How can a binder grip a mostly helical surface where greasy leucine and methionine side chains sit beside charged glutamates? It must cover the nonpolar patches without stranding the polar groups. Here a nanobody faces that problem on a phage tail assembly protein from an Anaerolineales bacterium. All structures and binding effects below are computed, not measured.

Target: MHQEYEFQLPCGFYDELGQLHQFGRMRLATALDEMESLTNAQQQGNLNLLPALLLSRVITQLGPFAGVDGYMLQQLYAADVAYLSDLYLRLNSPENLQLQTTCPQCQVSYQVEVISR

Starting nanobody: QVQLVETGGGLVQAGGSLRLSCAASGNISSINSMGWFRQAPGKQRELVAAISRDGSANYADSVKGRFTISRDNTKGSVYLQMNSLKPEDTAVYYCAALGRSFSGGLAAYWGRGTQVTVSS

A model of the two together, with the target as the first chain:
């Protein structure tokens, strides 16, 4: 059973030696990853941090680095961050993995920043 | 997309038990992880227990062995069995869920909370 997914950034980043890096690996998120990231964002009063917090937990390789933090994510091109966020949702969303998840109910959507009003 | 409603809070003596329930309504199939949080007066909200869709559970160290989280994916419900309660467990307990909105983005949902008071 594979638990990590290889990815290629649209843009990538250059290291201090001028080498371009575009490849990395992402694992699936656990309930702990998701709930602890939610805790952190809520305690900082900024639910807009939630995508970066989740990505920093689940990216296991980015170029030469065996993991990422929020600072490294802030250095990426916006297209790369959007790509990684979309990849996270596709890998971890039950709606993308199972046909029986297409429920016909209507929903009121909350923004990511629910608490920080 | 999703509404969460907690029930089961109340006043209980130290050493007693309570069972909290959280009912999700709306698009419950979009929910991935669920959890219970608590917030005591003057303190930050903290994670108590988390549970994945497949039933894998994690607990804060302060409640391991005393609290049990469970979920019923068919009903969209999550539960917290709280045994051997201590005055330090006094807090408002919140149900939370993380999932995908119908527009395709990440969505977090919170209940309005239920008070648990443990008297000595």

Numbering runs sequentially along each chain. Replacements are always in the nanobody, and each candidate is compared with the current lead, initially the starting design.

## Candidate 1

What comes of asparagine in place of Ser33 (CDR1) and phenylalanine in place of Leu98 (CDR3)?

Prediction: The modelled interface deteriorates. The ring reaches target Met35, Leu38 and Leu50, but Asn33 stops packing against target Glu34, and the binder's Asn32 and Arg45 each lose a hydrogen bond. Neither replacement can be blamed alone.

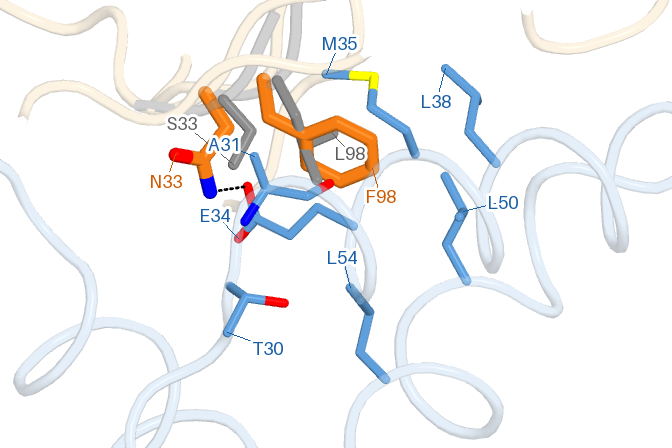
Asn33 and Phe98 near target Ala31, Glu34 and Leu38, with old side chains gray, new ones orange and target residues blue. Each close-up shows one of several predicted models, with close polar atoms joined by dashes; a bond that most other predictions lack is treated as absent in the text.

## Candidate 2

How does glycine in place of Ser29 (CDR1) fare with serine in place of Ala96 (CDR3)?

Prediction: The modelled interaction gets weaker. Both positions only graze the target before and after, so contacts offer little explanation.

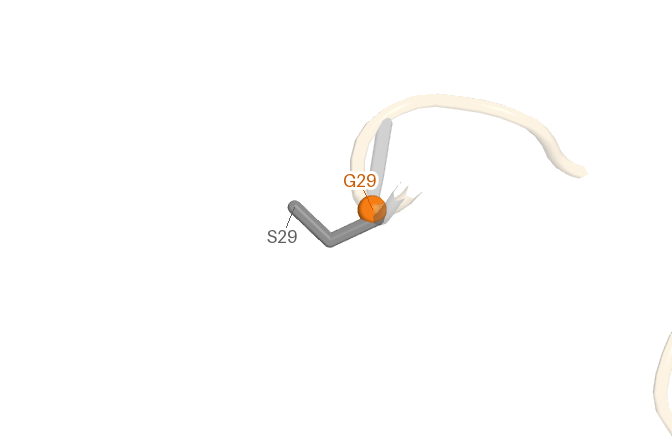
Glycine replacing Ser29, with the old binder overlaid on the new pose.

## Candidate 3

What about aspartate in place of Asn58 (CDR2) and isoleucine in place of Leu98?

Prediction: The modelled interface improves, making this the current lead. Asp58 still rests against target Leu32. Where leucine packed only against target Glu34, isoleucine also meets Met35 and Leu38. Its branched shape may suit this nonpolar patch, though the pair shares the credit.

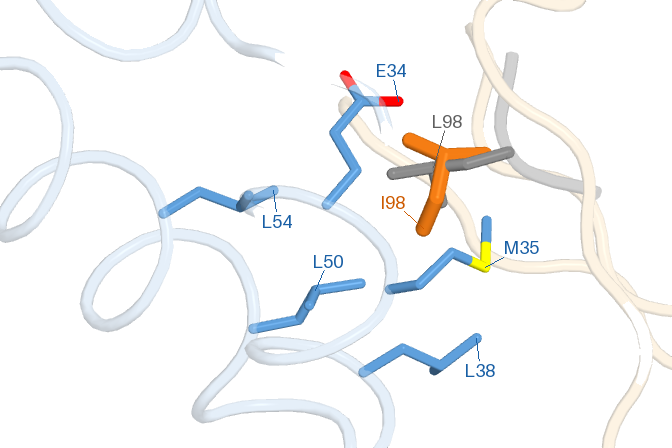
Isoleucine replacing Leu98, near target Glu34, Met35 and Leu38.

## Candidate 4

What follows from tyrosine in place of Ile98 and glutamine in place of Gly99, both in CDR3?

Prediction: The pair is predicted to be severely damaging, and no reliable pose emerges. Both side chains grow, so crowding against the target's helices is plausible but unconfirmed.

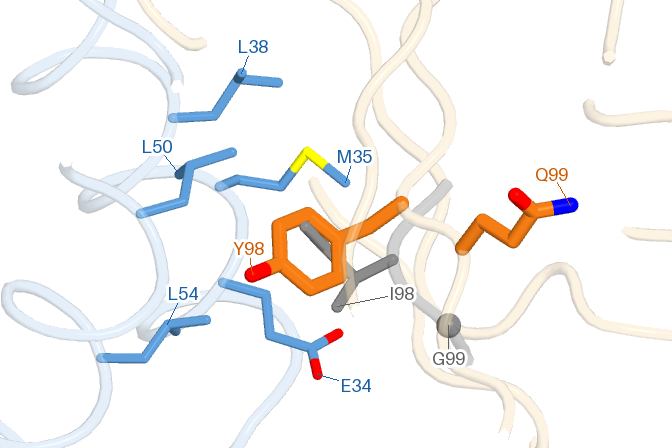
Tyr98 and Gln99, with target Glu34, Met35, Leu38 and Leu50.

## Candidate 5

How does the design respond to tryptophan in place of Asn32 (CDR1) and phenylalanine in place of Arg100 (CDR3)?

Prediction: The modelled interaction weakens. Tryptophan spreads across target Tyr88, Leu89 and Asn92 to Pro94, but gives up asparagine's hydrogen bonds to Glu34 and the Asn92 backbone. Phe100, like arginine, lies against target Leu89. The added packing may not repay the lost bonds.

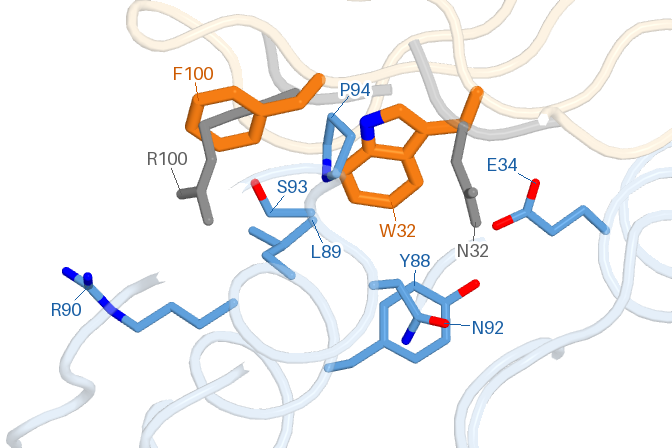
Trp32 and Phe100 near target Tyr88, Leu89 and Pro94.

## Candidate 6

What does lysine in place of Ile98 do?

Prediction: The modelled interface deteriorates sharply, leaving no trustworthy pose. Although target Glu34 is close, a charge probably sits poorly where isoleucine covered target Met35 and Leu38.

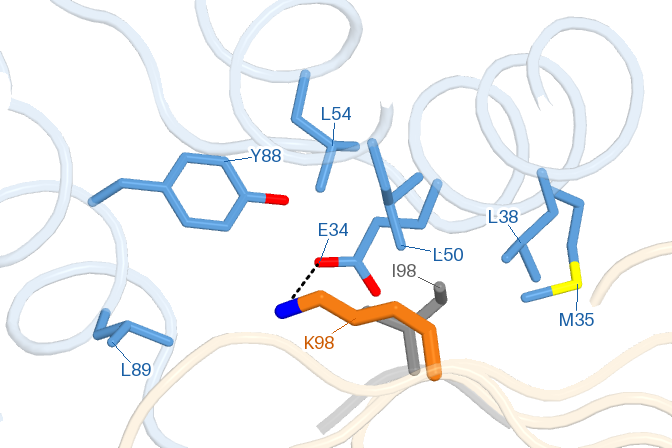
Lysine replacing Ile98, with target Glu34, Met35 and Leu38.

## Candidate 7

What happens with leucine in place of Asn32 and tyrosine in place of Arg53 (CDR2)?

Prediction: The pair is predicted to be tolerated, without gain, so the current lead stays. Leucine trades hydrogen bonds for packing on target Glu34, Asn92 and Ser93. Tyrosine keeps the contact with target Pro94 and hydrogen-bonds to target Gln98. Gains and losses may cancel.

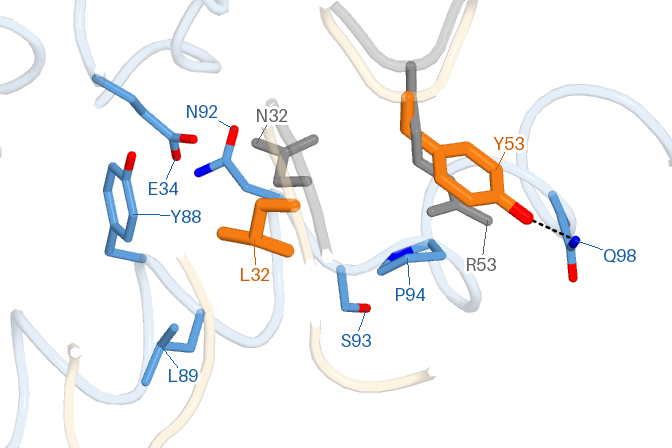
Leu32 and Tyr53 near target Asn92, Pro94 and Gln98.

## Candidate 8

What is the effect of leucine in place of Gly99?

Prediction: The modelled interaction gets weaker. Glycine brushed target Leu89, whereas leucine finds no lasting partner, and binder Leu106 loses target Leu50. The loop may need glycine's backbone freedom.

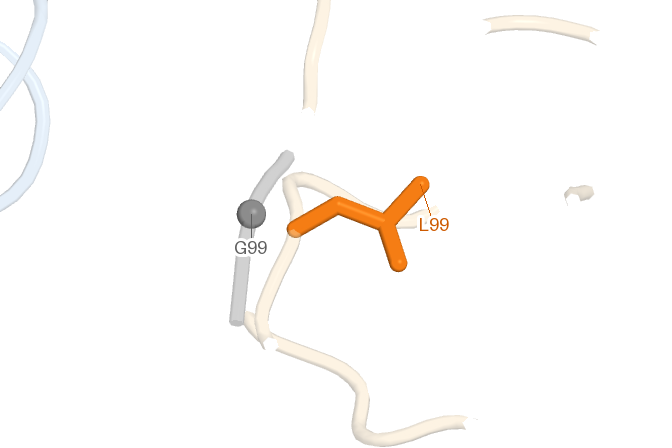
Leucine replacing Gly99, with no target residue close enough to draw.

## Candidate 9

How does tyrosine in place of Asn32 fare?

Prediction: It is predicted to be advantageous and becomes the current lead. Asparagine's two hydrogen bonds give way to packing on target Glu34, Leu89, Asn92, Ser93 and Pro94, plus a hydrogen bond to the Leu89 backbone. A ring tipped with a hydroxyl seems to serve both sides of this mixed surface's chemistry.

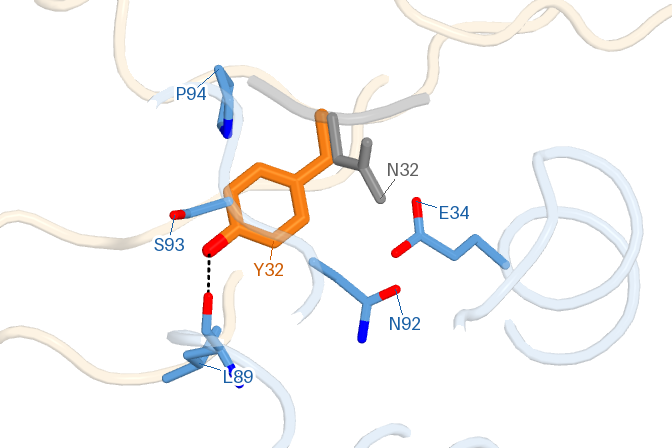
Tyrosine replacing Asn32, near target Glu34, Leu89 and Pro94.

## Candidate 10

What comes of phenylalanine in place of Ser29?

Prediction: The modelled interface deteriorates greatly, with no dependable pose. Serine hardly reached target Pro94, so lost contacts cannot explain this; the ring might disturb CDR1's shape.

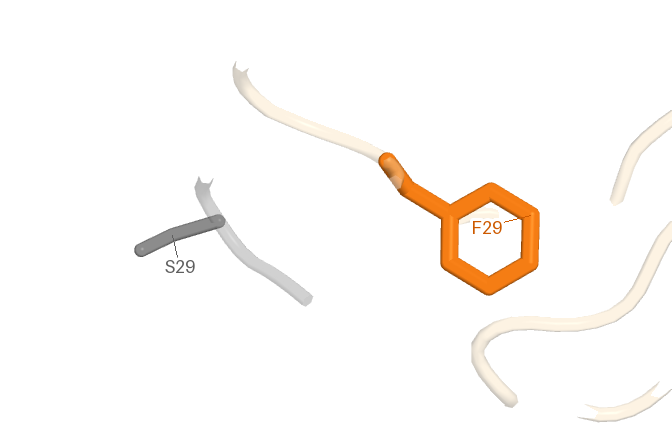
Phenylalanine replacing Ser29, with the variant overlaid on the earlier pose.

## Candidate 11

What about isoleucine in place of Met34, in CDR1?

Prediction: This is predicted to be damaging. Either side chain only skims target Met35, but the neighbouring binder Ser33 loses its packing and backbone hydrogen bond with target Glu34. The cost therefore looks indirect.

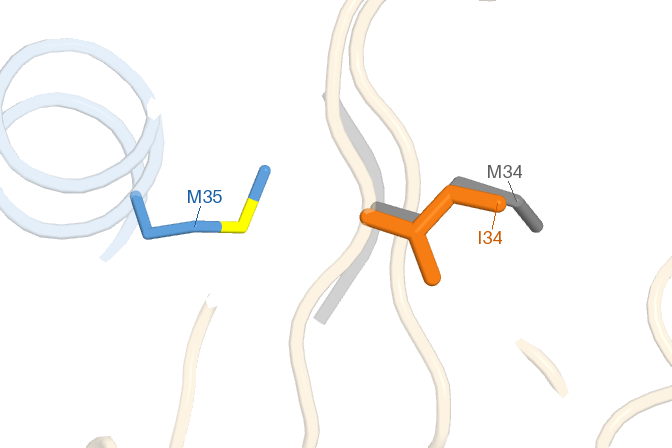
Isoleucine replacing Met34, near target Met35.

## Candidate 12

What does asparagine in place of Ser33 do on its own?

Prediction: The modelled interaction gets much weaker, and the pose becomes uncertain. Serine nestles against target Ala31 and Glu34, bonding to the latter through both backbone and side chain. A larger residue probably fits this spot poorly.

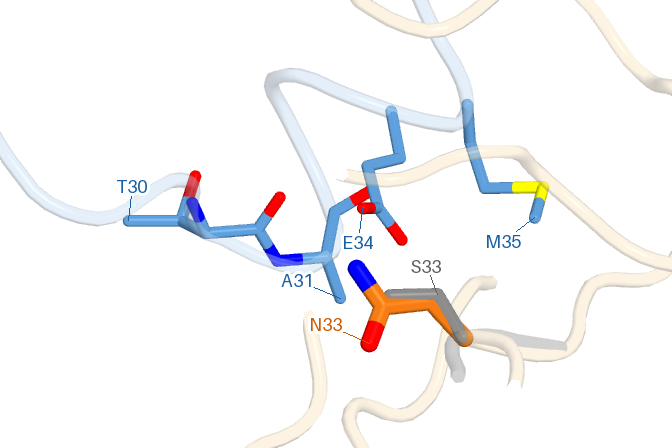
Asparagine replacing Ser33, overlaid on the earlier pose, with target Ala31 and Glu34.

## Candidate 13

How does threonine in place of Ser33 fare with arginine in place of Ser52 (CDR2)?

Prediction: Together they are predicted to be highly damaging, with no credible pose. Threonine keeps a hydroxyl, but both replacements add bulk near target Ala31, and either could be responsible.

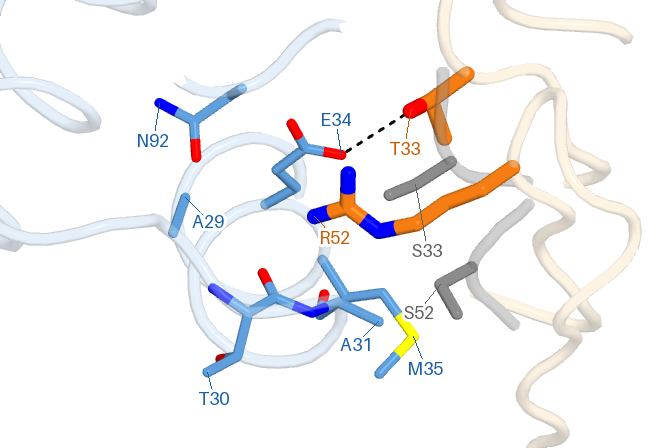
Thr33 and Arg52, with target Ala31, Glu34 and Met35.

## Candidate 14

What follows from lysine in place of Arg100?

Prediction: The modelled interface is about as good, and the current lead stays. Arginine packed on target Leu89 and bonded to its backbone, while lysine makes no persistent contact. Those interactions appear dispensable.

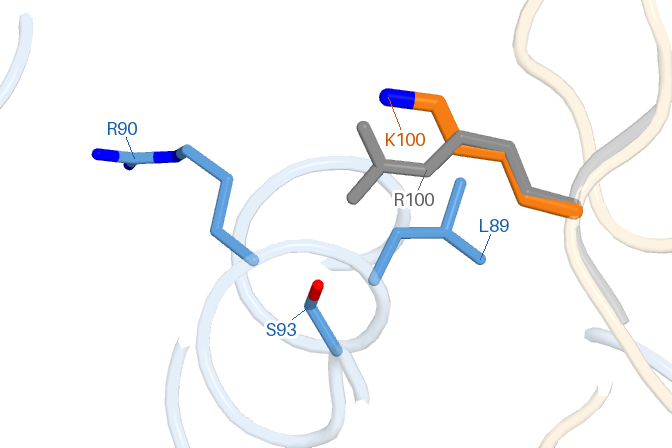
Lysine replacing Arg100, near target Leu89, Arg90 and Ser93.

## Candidate 15

What happens with methionine in place of Asp58?

Prediction: The modelled interaction weakens. Both residues lie against target Leu32, so contacts leave this unexplained; a nonpolar neighbour does not always reward a nonpolar replacement.

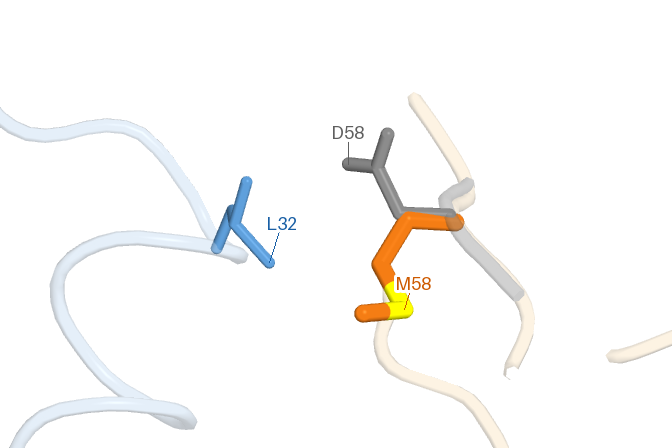
Methionine replacing Asp58, beside target Leu32.

## Candidate 16

What is the effect of threonine in place of Tyr32?

Prediction: It is predicted to be tolerated, without displacing the current lead. Threonine lets go of target Leu89 and Pro94 but hydrogen-bonds to Glu34. Binder Ile98 loses some packing, while Arg100 forms a salt bridge with target Glu95 and nears the like-charged Arg90. Polar contacts may make up for the missing ring.

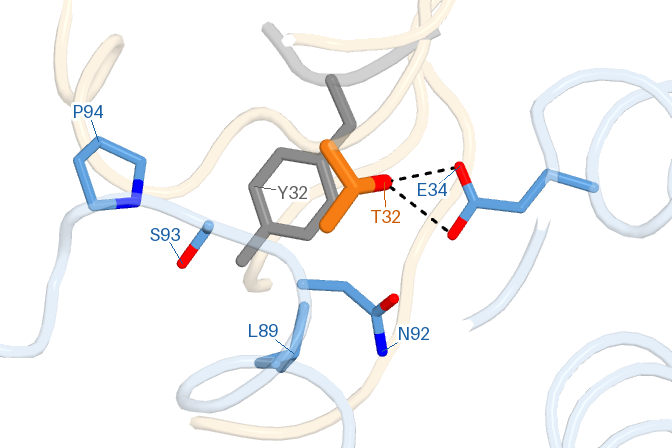
Threonine replacing Tyr32, near target Glu34, Asn92 and Ser93.

## Candidate 17

How does the design respond to phenylalanine in place of Ser29 with isoleucine in place of Met34?

Prediction: The modelled interface deteriorates drastically, and no convincing pose remains. Both original residues had only glancing contacts. The result resembles Phe29 alone, suggesting that isoleucine offers no rescue.

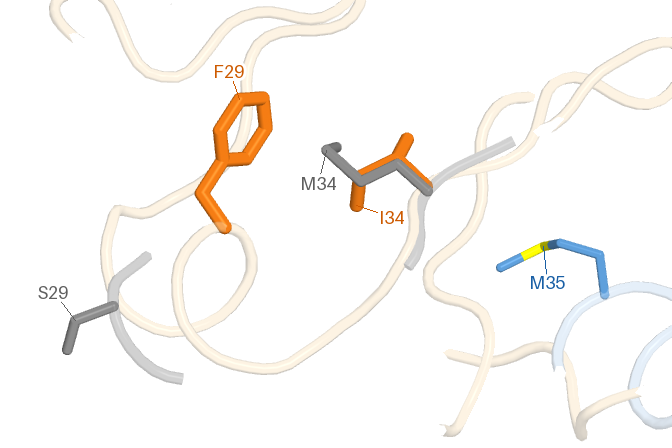
Phe29 and Ile34, overlaid on the earlier pose, with target Met35.

## Candidate 18

What does arginine in place of Tyr32 do?

Prediction: The modelled interaction gets weaker. Arginine forms a salt bridge with target Glu34 and hydrogen-bonds to Tyr88 and the Asn92 backbone. However, most of the ring's packing goes, binder Ser33 loses its backbone bond to target Glu34, and Ile98 leaves target Leu50. The charge pair apparently cannot cover those losses.

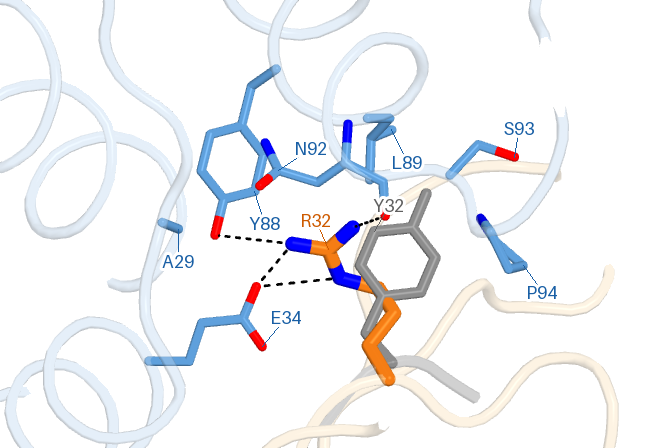
Arginine replacing Tyr32, near target Glu34, Tyr88 and Asn92.

## What the target asks of a binder

The best design overall is candidate 9, carrying Tyr32, Asp58 and Ile98. It is predicted to bind better than the start, with moderate confidence in the modelled interface.

Final nanobody: QVQLVETGGGLVQAGGSLRLSCAASGNISSIYSMGWFRQAPGKQRELVAAISRDGSADYADSVKGRFTISRDNTKGSVYLQMNSLKPEDTAVYYCAAIGRSFSGGLAAYWGRGTQVTVSS

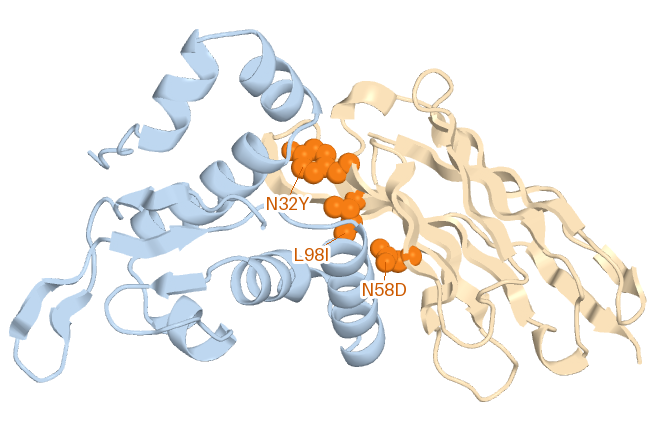
The final complex, with the target pale blue, the binder pale orange and the changed side chains as orange spheres.

The predictions favor a nonpolar core in which binder Ile98, Phe37, Leu47, Leu106 and Trp110 cover target Met35, Leu38, Leu50 and Leu54. Of these binder positions only 98 is varied, and a branched aliphatic side chain fares best there. Beside the core, they favor a small Ser33 bonded to target Glu34, and an uncharged, hydroxyl-bearing residue at 32, either tyrosine or threonine. Aspartate beats methionine at 58, while 100 accepts arginine or lysine.

They favor keeping the binder's Ser29, Met34 and Gly99, although these hardly contact the target. They disfavor lysine at 98, arginine at 32 and added bulk at 29, 33 or 99. Aromatic rings at 98, tried only alongside other replacements, also warrant caution.